The target is a protein tyrosine phosphatase from the Moraxellaceae, and the site considered here is a patch of surface loops and neighboring helices. The binder is a nanobody, with residues numbered sequentially along each chain rather than by an antibody scheme. All structures and outcomes below are computed, not measured.

The target sequence is MSEKISVLFVCLGNICRSPTAEGIFISMVEKAGWQDVFKIDSAGTAAHYVGEPPDRRAQKQAKARGYDLSRLRARFISPADFEKFDYVLVMDRRNMREMEKVRQYCRNPKAKLQLFLDYHPVHKGGEVPDPFGGEEKGFELVLDLVEATCENLLKTLLQEKGLTNCGC

The starting nanobody is QVKLEESGGGLVQAGGSLRLSCAASGSTSSIGAMGWFRQAPGKEREFVADINWLTGITYYADSVKGRFTIYRDNYKNTVYLQMNSLKPEDTAVYYCNAAGAYSSNMYWGQGTQVTVSS

Modelled complex:
């Protein structure tokens, strides 16, 4: 019986940045053959898009790279998420401050609360910009950041658990 | 199941104020956030404001920042929207909503009409 590695991606609305990270990480984990080792989810710090699929522009741009986000639905963060996940990875510092407040209401938090880009090979300490009110190239920037970060995240988490792919 | 009952709408002159109320009943312990959307005739429903039920953190649409304030009253399971400096473009049906904690469930009220005359 092996313990799963549980990862929660968090942004404001859970329709652009965090569902993109969820969908891409699921895809990379499946391609690498580690789908049974990971529990992957996303949530929003605000509730106003709860129940909605990802933004159509985020879905379109992700699909162009071979990622299907269409099954994902926005959900609201809960203090219980800090008990249920090993990692809570936030897109920006506003998300960080908000999640620090939510964590205070979790009785027995286990989750490591970090910036998502702390796992980016070059932009550690950076933020994923919110593309919601912007142009198409904002969604492309999100994809570039998310792909690079998710690739390195998978490698890092597998190494931390002493797991590697046979074809290394 | 959560039921939402809005009140406080009406007719007001530009520059005036209104306070909307939304009382929640039923399975209220499952509420994670409450808020308001609005829909003007011929337009899509748009976000106005919400408040995290536990932490009190608020979010506002840019079009209402500085004019509208959302409050909660945990004792009454009620959220309020104080609308100041009202403009004709604020005319819409205002819908209360509630989001369940940890879920993708969204509950909606029946709506209350706000009309701002010039």

In the starting model, the binder's Phe37, Phe47 and Asp50 surround target His48, while its Ala33 and Asn52 lie against Phe76. CDR2 extends to the target helix bearing Glu98, Lys101 and Tyr105, and CDR3 runs along the stretch from Ala74 to Lys84. Throughout, changed residues belong to the binder and their partners to the target.

The first variant changes Ala99 to His and Ser104 to Trp, both in CDR3, and predicted affinity is essentially level with the start. Histidine keeps the Val50 contact and hydrogen-bonds to the Ala47 backbone. Tryptophan trades serine's bond to the Ala74 backbone for packing on Gly51 and Arg73 through Arg75. The binder's Asp50 and Tyr102 lose contacts, perhaps offsetting these gains, and the start remains the running best.

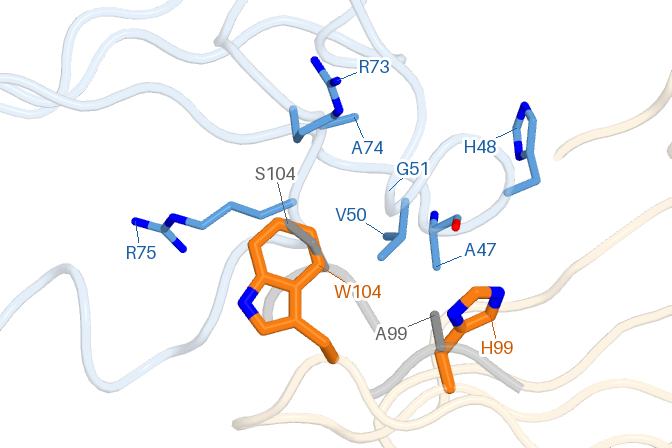
Ser104 to Trp and Ala99 to His near target Ala47, Val50 and Arg75, with old side chains gray, new ones orange and target residues blue. Each close-up shows one of several predicted models, with close polar atoms joined by dashes; a bond that most other predictions lack is treated as absent in the text.

Changing Tyr59 to Asn in CDR2 and Ser104 to Leu also leaves the prediction about where it was, so neither is kept. Asparagine replaces the ring's packing on Leu12, Ala46 and His48, and its bonds to Thr45 and Glu98, with a hydrogen bond to Arg94. Leucine rests on Arg73 and Arg75, possibly compensating.

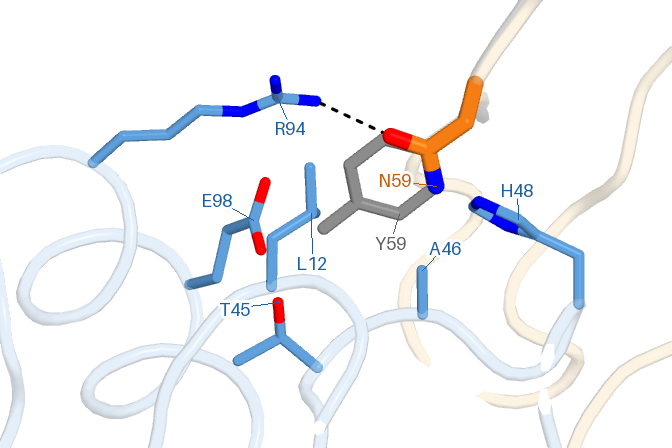
Tyr59 to Asn beside target Leu12, His48 and Arg94.

With Leu54 to Arg in CDR2 and Tyr102 to Val in CDR3, predicted affinity decreases. The nanobody docks differently: arginine leaves leucine's nonpolar partners, Pro79 and Tyr105, for His48 and a salt bridge with Glu52. Valine, far from tyrosine's place at Ser78 and Lys84, only grazes Leu12, Ala46 and Arg94.

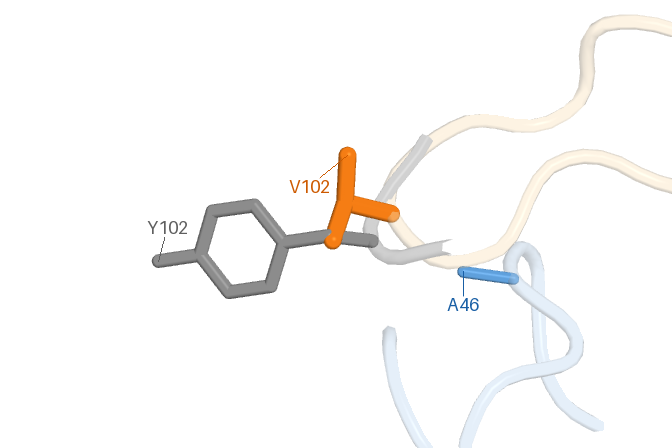
Tyr102 to Val near target Ala46, with the old binder laid onto the new pose.

Three CDR2 changes, Asn52 to Val, Ile57 to Gln and Thr58 to Trp, are computed to be roughly neutral and are dropped. Valine still meets Phe76, glutamine keeps Glu98 but not Lys101, and position 58 has no stable partner either way. The binder's Thr55 gains a bond to Glu98, while its Asp50 loses bonds to the target backbone.

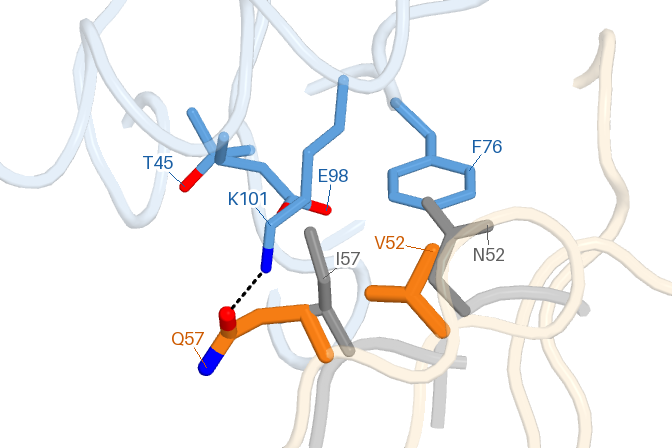
Ile57 to Gln and Asn52 to Val near target Phe76, Glu98 and Lys101.

A variant combining Leu54 to Ile, Thr55 to Arg, Tyr102 to Arg and Ser104 to Glu is far less likely to bind, by the model. No reliable complex emerges to inspect. The arginines replace residues that touched Lys101 and Lys84, so charge repulsion is one possible cause.

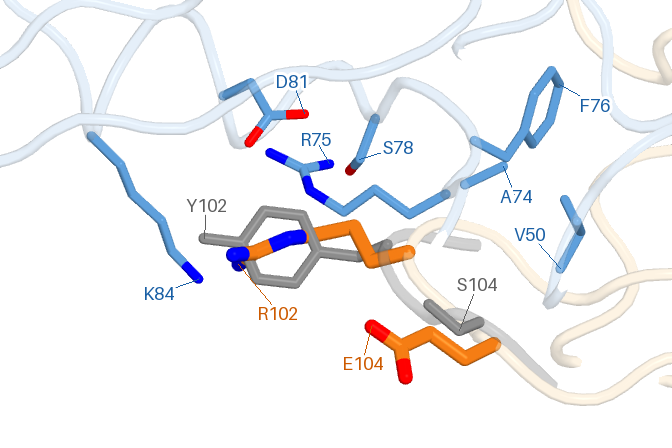
Tyr102 to Arg and Ser104 to Glu near target Arg75, Ser78 and Lys84.

When Tyr102 goes to Glu and Ser104 to Gln, predicted affinity increases, and this becomes the running best. Glutamate gives up some of the ring's packing but hydrogen-bonds to Ser78 and forms a salt bridge with Lys84. The longer glutamine bonds to the backbone of Arg73 instead of Ala74 and lies against Arg75. Either could supply the gain.

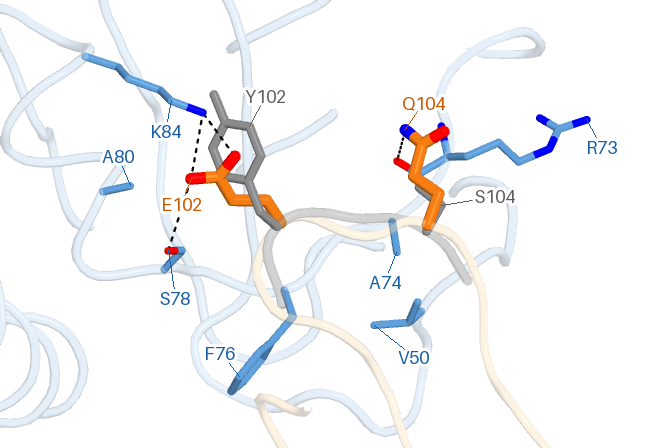
Tyr102 to Glu and Ser104 to Gln near target Arg73, Ser78 and Lys84.

Ile57 to Thr, with Ala101 to Met and Glu102 to Leu in CDR3, is computed to be favorable, and all three are carried forward. Methionine and leucine both pack on Ser78, at the expense of the salt bridge. Where isoleucine could only pack, threonine hydrogen-bonds to Glu98 and Lys101. The binder's Asn52 and Thr55 also bond to Glu98 as its Tyr59 lets go, so a polar cluster around this carboxylate may outweigh the losses.

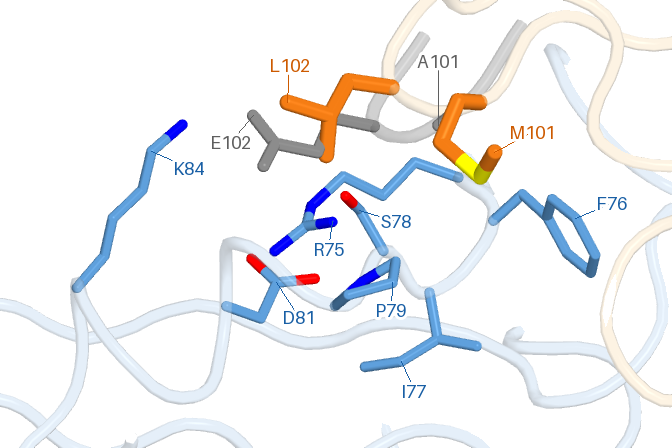
Glu102 to Leu and Ala101 to Met around target Ser78 and Lys84.

The next variant takes Thr55 to Ile and Met101 to Ala, and predicted affinity decreases. Isoleucine packs on target Lys101, Val102 and Tyr105 but has no hydroxyl for Glu98, which also loses its bond from the binder's Asn52. Alanine hardly reaches Ser78. The thinner polar cluster is a plausible cause, though the changes are not separated.

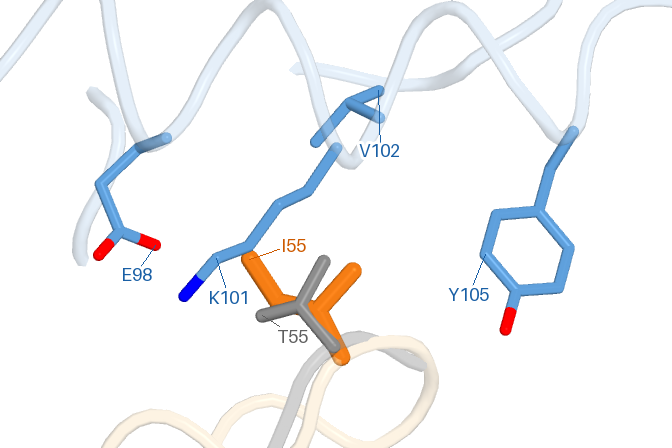
Thr55 to Ile among target Glu98, Lys101, Val102 and Tyr105.

Four CDR3 changes, Ala99 to Glu, Met101 to Ala, Leu102 to Trp and Met106 to Ser, make the nanobody more likely to bind, by the model, and give a new running best. Glutamate fills out the contact with Ala47 and Val50, while serine largely withdraws from Val50. Tryptophan moves from Ser78 to Pro79, a natural partner for an aromatic ring. The alanine's backbone bonds to Ser78, and the binder's Gln104 to the Phe76 backbone. Alanine is thus acceptable here, hinting that Thr55 to Ile was the earlier liability.

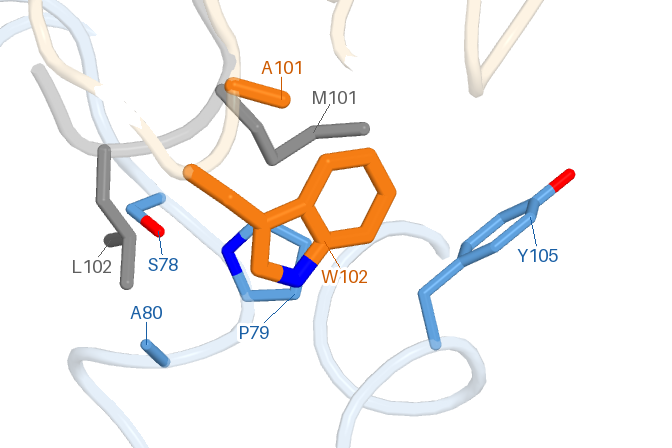
Leu102 to Trp and Met101 to Ala near target Ser78 and Pro79, with the old binder laid onto the new pose.

Ala33 to Arg in CDR1, together with Leu54 to Phe, Thr57 to Asp and Gly100 to Tyr in CDR3, is computed to be strongly unfavorable. The model finds no convincing placement. Positions 33 and 100 both border Phe76 and may lack room for large side chains, and aspartate would put a negative charge where threonine bonded to Glu98.

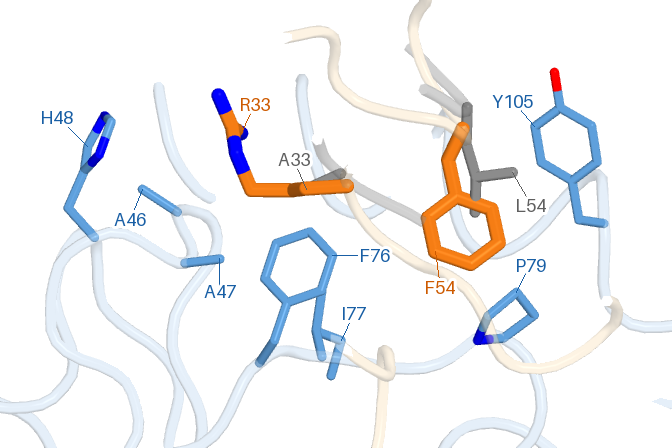
Leu54 to Phe and Ala33 to Arg near target Phe76, Pro79 and Tyr105.

Predicted affinity decreases sharply with Asp50 to Thr and Leu54 to Val, both in CDR2. Threonine still touches His48 but loses aspartate's hydrogen bond. The shorter valine keeps leucine's packing and backbone bond at Tyr105 but misses Pro79, and the binder's Gln104 releases Phe76. Small losses at separate anchors may add up.

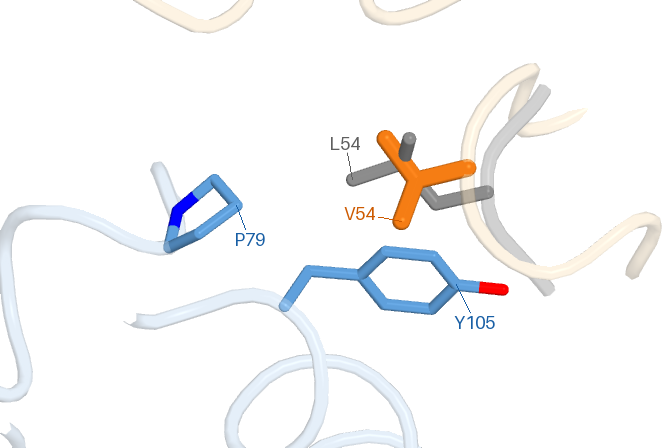
Leu54 to Val beside target Pro79 and Tyr105.

Replacing Asn52 with Arg, Thr55 with Lys, Thr57 with Asn and Tyr59 with Lys leaves a binder much less likely to bind, by the model. Its position on the target is uncertain. Although cations might seem to suit Glu98, these changes remove both threonines that bonded to it and the ring covering Leu12, and they add positive charge near target Lys101.

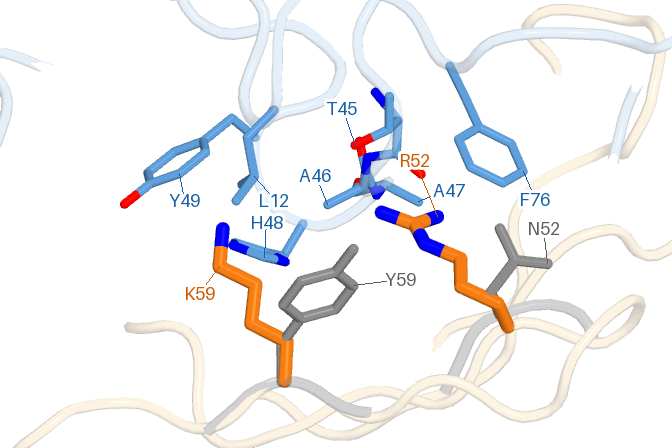
Tyr59 to Lys and Asn52 to Arg near target Leu12, His48 and Phe76, with the variant laid onto the earlier design's pose.

The pairing of Tyr59 to Trp with Gly100 to His is computed to be highly unfavorable. Tryptophan retains Leu12, Ala46 and His48 and adds Arg94, and histidine, like glycine, only brushes Phe76. The binder's Gln104 loses its bond to Phe76, but the contacts do not explain so large a drop. CDR3 may need glycine's flexibility.

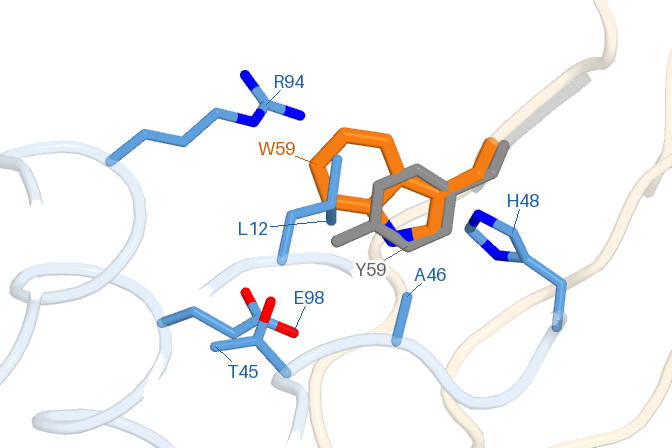
Tyr59 to Trp among target Leu12, Ala46, His48 and Arg94.

For Ala33 to Ile with Leu54 to Val, predicted affinity decreases steeply, and no dependable pose is obtained. The branched isoleucine may crowd Phe76, where alanine fitted, but Val54 has already appeared in a poorly performing variant and could be responsible instead.

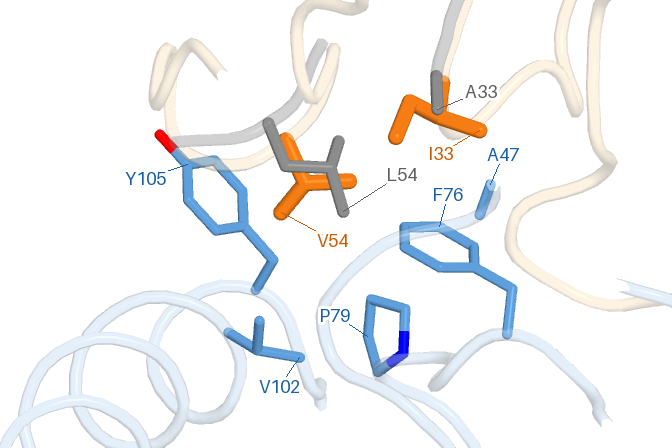
Leu54 to Val and Ala33 to Ile near target Phe76, Pro79 and Tyr105.

Changing Asp50 to Gln, Glu99 to Val and Gln104 to Tyr makes binding far less likely, by the model. Glutamine bonds to the Ala47 backbone rather than to His48, and valine adds Phe76 to the contacts at Ala47 and Val50. Tyrosine packs on Arg73 through Arg75 without the bond to Phe76. The binder's Ala101 and Trp102 lose their holds on Ser78 and Pro79, suggesting that extra packing cannot make up for a displaced CDR3.

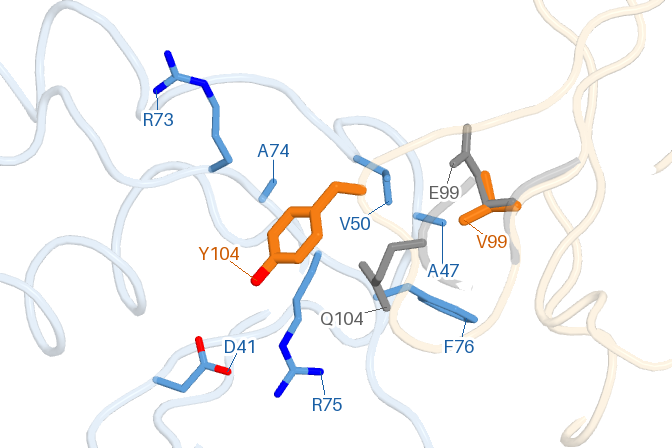
Gln104 to Tyr and Glu99 to Val near target Ala47, Val50 and Arg75, with the old binder laid onto the new pose.

The best design overall is the ninth variant, which carries Thr57, Glu99, Trp102, Gln104 and Ser106. Its interface is confidently modelled, and it is predicted to be far more likely to bind than the start.

Its sequence is QVKLEESGGGLVQAGGSLRLSCAASGSTSSIGAMGWFRQAPGKEREFVADINWLTGTTYYADSVKGRFTIYRDNYKNTVYLQMNSLKPEDTAVYYCNAEGAWSQNSYWGQGTQVTVSS

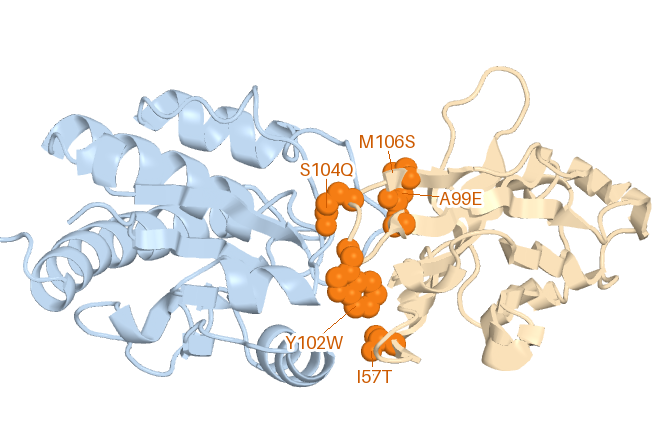
The final complex, with the target pale blue, the binder pale orange and side chains that differ from the start as orange spheres.

Since changes always come in groups, preferences at single positions remain inferences. The predictions favor a binder that encloses target His48 with Phe37, Phe47 and Tyr59 and hydrogen-bonds to it through Asp50. They favor leucine at binder position 54, spanning target Pro79 and Tyr105, and small hydroxyl side chains at 55 and 57 for target Glu98. In CDR3, the preferred arrangement sets Glu99 against target Ala47 and Val50, the Ala101 backbone against Ser78, Trp102 on Pro79 and Gln104 at the Phe76 backbone, although position 102 accommodates varied chemistry.

The predictions disfavor bulk at binder positions 33 and 100 beside target Phe76, and added arginine or lysine in the binding loops. Every variant that replaces Asp50, Leu54 or Thr55 is also computed to lose ground, so these are best left in place.